A phenylalanine on one of the target's helices marks the site in this story, with a glutamine next to it and small nonpolar side chains a turn further along. The target is a PIG-L family deacetylase from Bacillales, possibly a single domain of it, and the binder is a 90-residue miniprotein. Nothing here was measured: the structures were computed, and each change in binding reflects how a model judged the predicted interface.

Target sequence: MGGIQVHAFHKILVLSAHTDNIELGCGATVNKWINEGKEVHYLAFSAAEESVPYPFPKDQLRKEAFQSTAVLGINEQNIQVLKYPVRRFSEYRQHILDDMVKAKTQIQPDLIILPCLKDVHQDHQVVSMEGIRAFKNHSILAYELPWNLYSFKNMCYSLVDDVHKDHKYKTLQCYKTQENRPYFNKDFIYGLAKMRGVQVNYAYAECFEMVRWII

Starting binder: GDADVEDVRRIVKKYLGVEPPPAGGPDGPAYVVRRISFEDDDPDVVKFQVVVIREDGVTSYNLTIDKDDPDVERLLRLRDRLLRDYLARQ

This is the structural model for those sequences.
């Protein structure tokens, strides 16, 4: 084998403010990476327990995240769901940064995935900004949550197949507490993947904003 | 394999009294077993989630088992084998 490896990274840390963000933004890509044998670490800073609708138990979203990551095929030892209070991440900025630095040291990832800087949700902005600070020596891609984005630039495309797109939807079906949100709709999920695929002459894709790419 | 699925089904039936979907080979349901934990859990128990993945949906069964029960070690071994089987189907 005289060539360069096709894949430049093997250990990926995916960050989200709340459970479900990763599946919504890059679930097909995460499934693809797992199927390729890559090691994916899932870190959500909140299970949004304060926002769980009656009559579900307060830990329902947390249980749904474990079910969803099982469908993705992520080893449970690589899953962490923290308890920062929803809509108040800006009050805990330093603690969130400290947790990211701890994760950096413990995991030693070679690729970081996080929310876009321009995502309008305040908690997503904290995770994005602190992640960019914590991981200065890392390649960083930012997944899109289009309902929160009015600017999305420097596009990087992950090509995905039918099986990955279908698994993304299946992971999202695990979130019964969220099923009435319009972006959990099958037509939206498949349509977004198709629209991004058309941009690069492929059946389906997920798109990222490239924050930093180190070659 | 199918034998591991049947072992998990027996354990689910033991603790919950329900019959999860039967094994069906490569076209049957996929089983994934997860040890789950939360900060304020009772330290004398171990919690597991059994996730059953079918073409038409995903179902889970939640088990709370005494930490000293031999089913804990049994489920941890099944967890590792079943995840390997699931990834191989992908």
């Amino acid at each position: 084998m005289g060539g360069i490896q096709v894949h430049a990274f093997h250990k990926i840390l995916v960050l989200s403010a709340h459970t479900d963000n990763i599946e919504l933004g890059c679930g097909a890509t995460v499934n693809k990476w797992i199927n390729e044998g890559k090691e994916v670490h899932y870190l959500a800073f909140s299970a949004a327990e304060e926002s769980v609708p009656y009559p579900f138990p307060k830990d329902q979203l947390r249980k749904e995240a474990f079910q969803s990551t099982a469908v993705l095929g992520i080893n449970e030892q690589n899953i962490q769901v923290l308890k920062y209070p929803v809509r108040r991440f800006s009050e805990y900025r330093q603690h969130i940064l400290d947790d990211m630095v701890k994760a950096k040291t413990q995991i030693q990832p070679d690729l970081i995935i996080l929310p876009c800087l321009k995502d309008v949700h305040q908690d997503h902005q904290v995770v994005s900004m602190e992640g960019i600070r914590a991981f200065k020596n890392h390649s960083i891609l930012a997944y899109e949550l289009p309902w929160n984005l009015y600017s999305f630039k420097n596009m990087c495309y992950s090509l995905v197949d039918d099986v990955h797109k279908d698994h993304k939807y299946k992971t999202l079906q695990c979130y019964k507490t969220q099923e009435n949100r319009p972006y959990f709709n099958k037509d939206f999920i498949y349509g977004l993947a198709k629209m991004r695929g058309v941009q690069v002459n492929y059946a389906y894709a997920e798109c990222f904003e490239m924050v930093r790419w180190i070659i | 394999g199918d034998a591991d699925v049947e072992d998990v089904r027996r354990i689910v039936k033991k603790y919950l009294g329900v019959e999860p979907p039967p094994a069906g080979g490569p076209d049957g349901p996929a089983y994934v077993v997860r040890r789950i934990s939360f900060e304020d859990d009772d330290p004398d128990v171990v919690k597991f989630q059994v996730v059953v993945i079918r073409e038409d949906g995903v179902t889970s069964y939640n088990l709370t088992i005494d930490k000293d029960d031999p089913d804990v070690e049994r489920l941890l071994r099944l967890r590792d084998r079943l995840l390997r089987d699931y990834l191989a189907r992908q």

That phenylalanine is F66. The binder laid three strands across the target's F66, Q67, A70 and V71, while its second helix covered the neighboring loop from G73 to E76. Each round mutated the best design so far and was compared with it.

Round one tried V58→E on the binder's third strand, where valine nestled among the target's Q67, V71, K170 and C174. The variant was expected to be a much weaker binder. The model could not place it reliably, perhaps because a charge was costly to bury there.

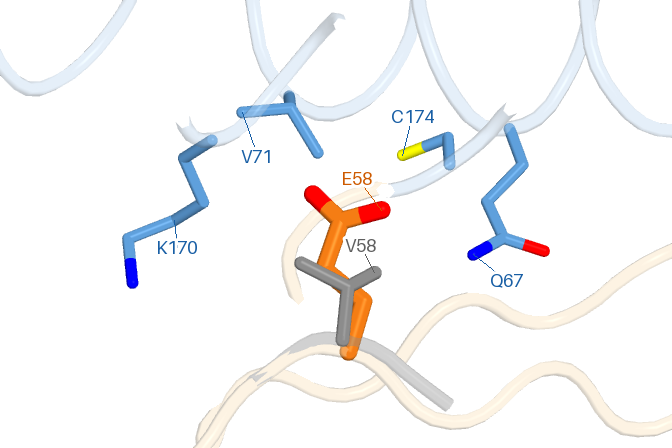
V58→E laid onto the earlier pose near the target's Q67, V71, K170 and C174, with the old side chain gray, the new one orange and target residues blue. The close-ups each come from a single predicted structure, whose polar contacts are dashed; the description keeps to bonds found in a majority of the models.

Next came R34→I on the first strand. The arginine hydrogen-bonded to the target's T69 and the backbone of F66 and I74, and touched A70 and E76. Weaker binding was expected. Isoleucine, which cannot make those bonds, held no lasting contact, and the pose shifted so that the binder's R35 took over at F66 and T69.

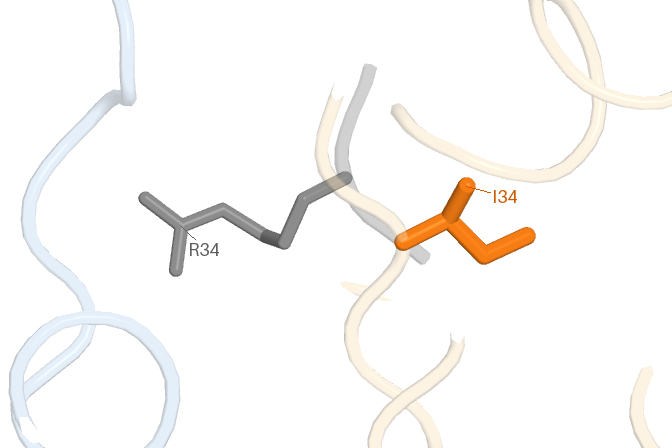
R34→I, with the old binder laid onto the new pose and no target residue close enough to draw.

Round three made L87→F in the second helix, where leucine rested on the target's G73. This was expected to give a weaker binder. The ring kept G73 and reached the target's I34, but the binder's L83 lost G73 and N75, suggesting that the bulk disturbed the helix's seating.

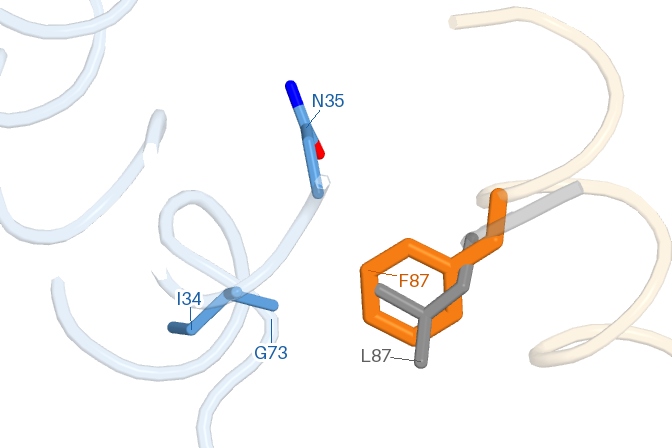
L87→F with the target's I34, N35 and G73.

Round four paired R35→H with S60→H. R35 bonded through its backbone to the target's E76, and S60, on the third strand, hydrogen-bonded to the target's Q67. Predicted binding weakened. Both histidines kept those bonds, and the binder's F38 gained the target's K63 while its Q49 lost touch with F66. The contacts offered no clear explanation.

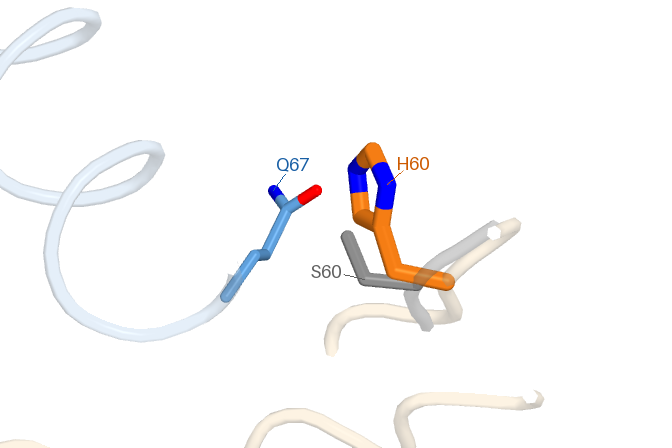
S60→H with the target's Q67.

In round five, I53→Q replaced a second-strand residue lying against the target's V71, and S60→T replaced the serine bonded to Q67. A much weaker binder was expected, and no dependable pose emerged. Losing a nonpolar partner for V71 may have hurt, though the threonine could also have contributed.

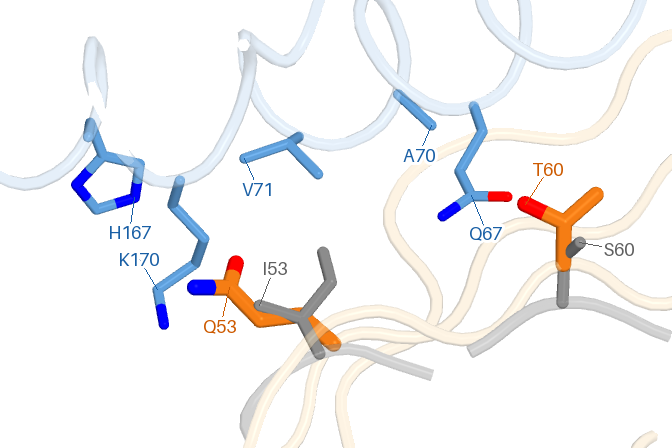
I53→Q and S60→T laid onto the earlier pose near the target's Q67, A70, V71, H167 and K170.

Round six tested R35→A, at the residue whose backbone bonded to the target's E76. Expected binding was about the same, and the starting design stayed in place. Alanine kept the bond, so the long side chain apparently added little.

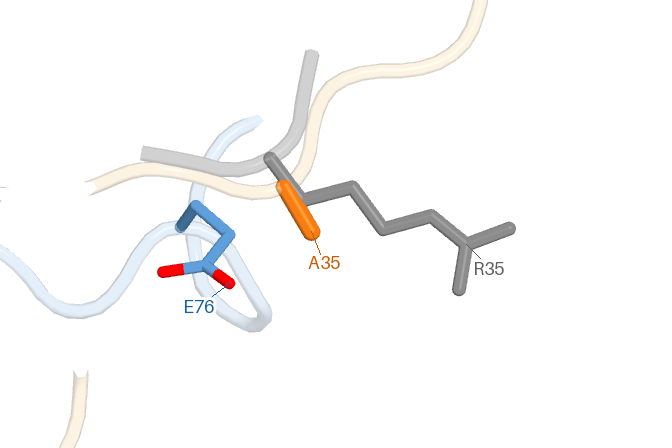
R35→A with the target's E76.

E55→R followed, in a binder loop whose backbone hydrogen-bonded to the target's K170. The result was expected to be a far weaker binder, and its position on the target was uncertain. Losing a backbone bond need not follow from a side-chain swap, but a positive charge near that lysine may have been unwelcome.

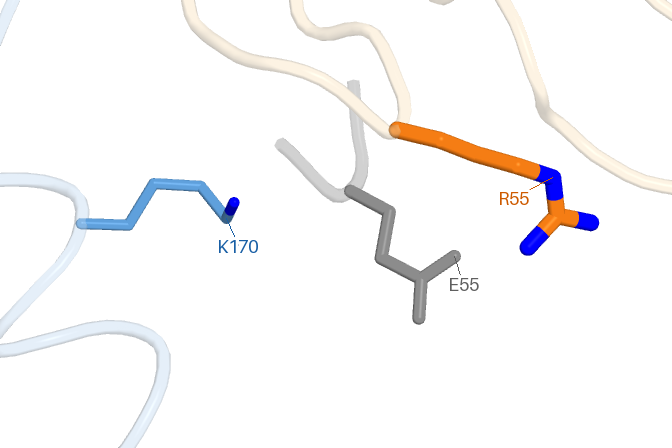
E55→R laid onto the earlier pose near the target's K170.

Round eight combined R34→K, at the arginine bonded to the target's F66, T69 and I74, with V51→W, at a second-strand valine touching Q67 and A70. Predicted binding fell sharply, leaving no trustworthy pose. Tryptophan may have been too large to lie against the target helix, but the two mutations could not be separated.

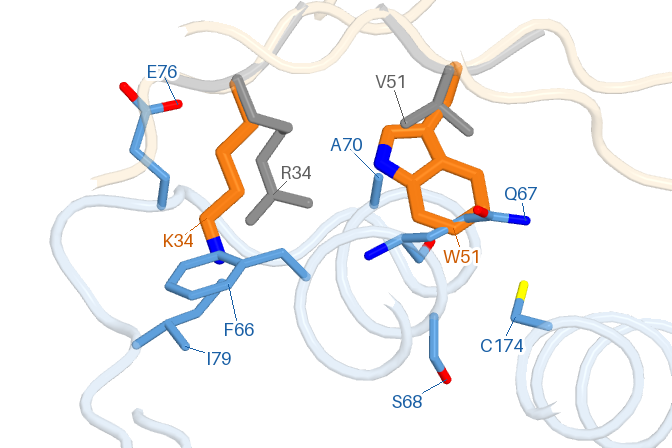
R34→K and V51→W laid onto the earlier pose near the target's F66, Q67, A70 and E76.

Round nine put R34→K together with L83→T, at a second-helix leucine covering the target's G73 and N75. The pair was expected to make a weaker binder. Lysine kept the bonds to F66 and T69 but missed I74, while threonine made no consistent contact. The binder's D40 also lost its salt bridge to the target's K83. Either shorter side chain could have loosened the fit.

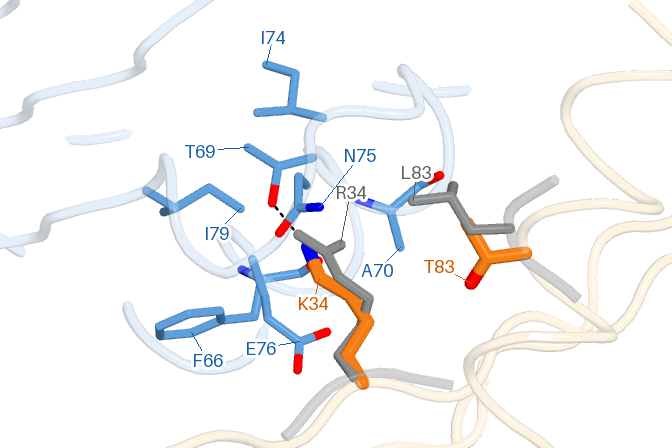
R34→K and L83→T with the target's F66, T69, A70, I74, N75 and E76.

Round ten brought S60→A and L83→F, changing the serine bonded to the target's Q67 and the leucine over G73 and N75. This variant was expected to be a stronger binder and became the best design so far, so both mutations were carried forward. Alanine still touched Q67 without the hydrogen bond, and phenylalanine spread across G73, I74 and N75. Broader coverage of the loop plausibly helped, although neither mutation was tested alone.

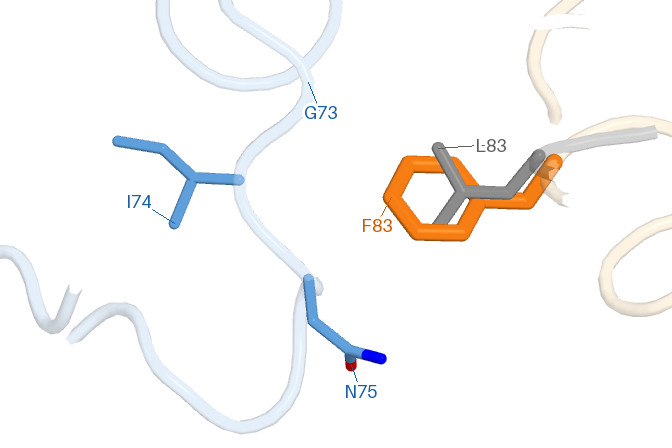
L83→F with the target's G73, I74 and N75.

On that background, round eleven tried E39→V, at a loop residue grazing the target's K83, with L87→F, at the leucine on G73. Much weaker binding was expected. Valine settled against K83, while the ring met the target's I34 and left G73. That echoed the earlier trouble at binder position 87, though removing an acid near a lysine may also have mattered.

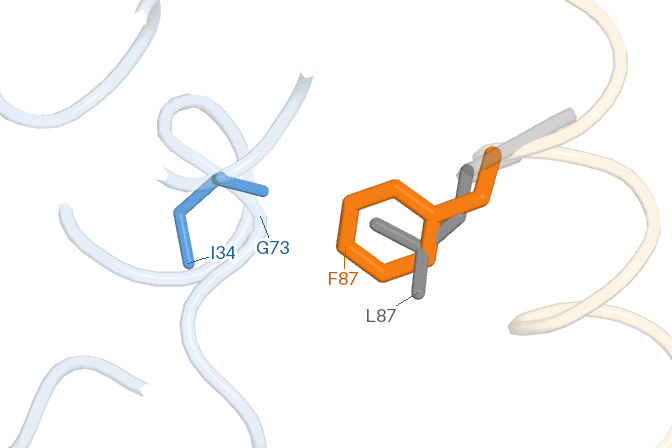
L87→F with the target's I34 and G73.

Round twelve made T59→S on the third strand, where threonine only brushed the target's Q67. Expected binding was essentially unchanged, and the mutation was not kept. Serine made the same glancing contact, so the missing methyl group seemed unimportant.

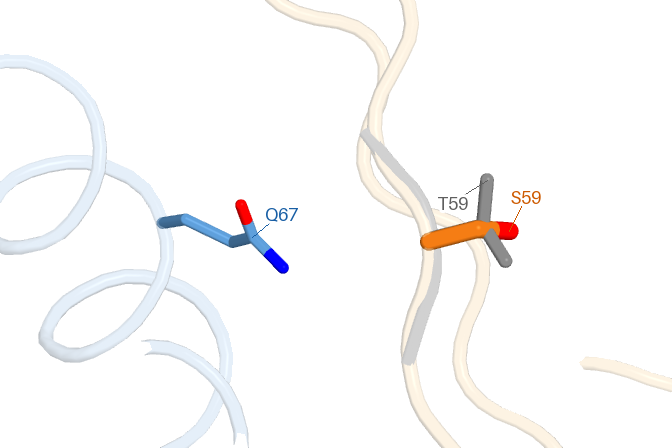
T59→S with the target's Q67.

V51→F came next, replacing the valine against the target's Q67 and A70. It was expected to yield a far weaker binder. The ring added F66, but the binder's V32 lost A70, and its Q49 lost both F66 and a bond to the target's K63 backbone. A large side chain here probably propped the sheet away from the helix, which would also fit the tryptophan result.

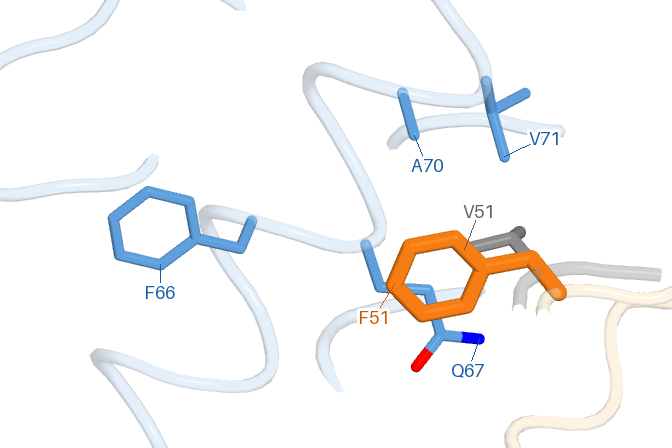
V51→F with the target's F66, Q67, A70 and V71.

Round fourteen revisited R34→I. In this design the arginine bonded to the target's F66 and I74 backbone, touched A70 and formed a salt bridge with E76. The variant was expected to be a weaker binder. Isoleucine merely skimmed E76, and although the binder's V33 and R35 picked up contacts, V32 lost A70 and I36 lost F66. The arginine's polar tip seemed to keep this strand aligned.

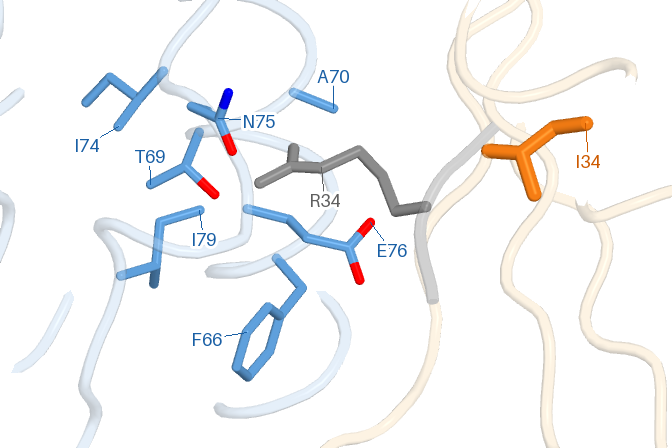
R34→I with the target's F66, T69, A70, I74 and E76.

Round fifteen joined V45→K, at a second-strand position with no regular target contact, to Y86→R in the second helix. The tyrosine lay against the target's V71 and hydrogen-bonded to its backbone and to H167. A far weaker binder was expected, with no credible docking. Losing the ring may have been responsible, or the lysine may have upset the binder's own fold.

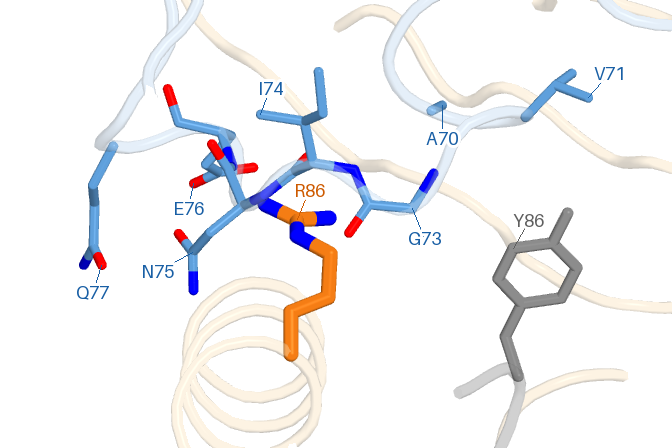
Y86→R laid onto the earlier pose near the target's A70, V71, G73 and I74.

Round sixteen combined F38→G and V58→Y. The loop phenylalanine touched the target's R62, K63 and F66, and the valine sat among Q67, V71, K170 and C174. Expected binding dropped steeply. Glycine scarcely reached R62, tyrosine moved to Q173 and C174, and the binder's E55 lost its bond to K170. Both the missing side chain and the oversized one were plausible causes.

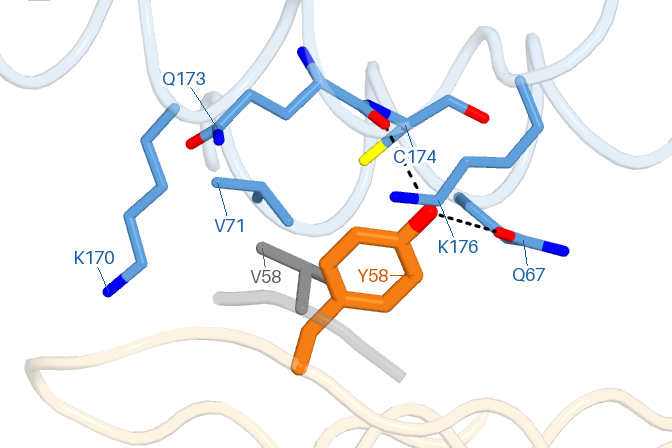
V58→Y with the target's Q67, V71, K170, Q173 and C174.

Round seventeen tried F38→R alone, replacing the ring against the target's R62, K63 and F66. The variant was expected to be a stronger binder, and the mutation was kept. Arginine formed a salt bridge with the target's E49 and lay along R62 and K83. The binder's I36 gained a backbone bond to R62, and its N62 met the target's K63. These gains apparently outweighed the nearby positive charges.

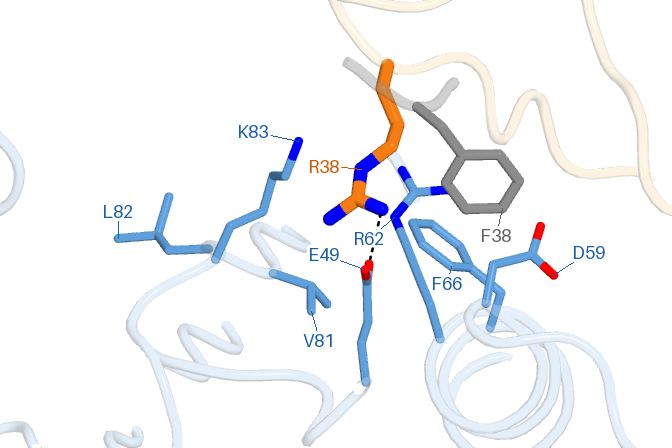
F38→R with the target's E49, R62, F66 and K83.

That variant, carrying F38→R, S60→A and L83→F, was the best overall. It had a confidently modelled interface and was expected to be a much stronger binder than the starting design.

Final binder: GDADVEDVRRIVKKYLGVEPPPAGGPDGPAYVVRRISREDDDPDVVKFQVVVIREDGVTAYNLTIDKDDPDVERLLRLRDRLFRDYLARQ

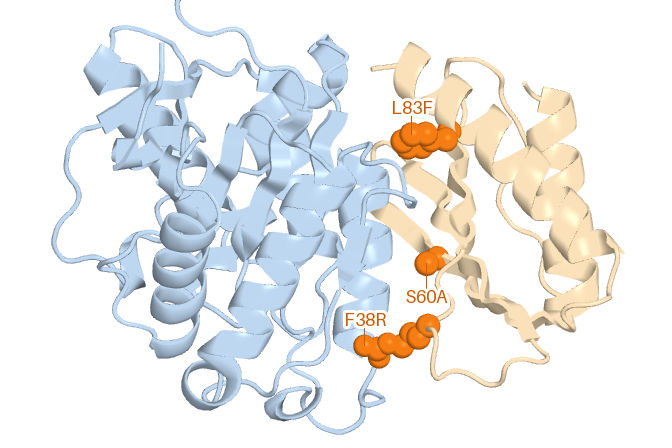
The final complex, with the target pale blue, the binder pale orange and side chains that differ from the start as orange spheres.

Against this target, the predictions favor compact nonpolar side chains over Q67, A70 and V71, supplied by the binder's V51, I53, V58 and A60. They favor arginine at binder position 34, to bond with the target's T69 and nearby backbone, and at 38, to reach the target's E49. On the binder's second helix, the preferred set was phenylalanine at 83 over the G73 to N75 loop, tyrosine at 86 against V71 and leucine at 87, though the evidence for 83 and 86 came only from paired mutations.

Binder positions 35 and 59 tolerated smaller side chains. The predictions argue against aromatic bulk at 51 or 87, glutamate at 58, arginine at 55 and isoleucine at 34. Here a large side chain that gained a contact often did so while its neighbors lost theirs.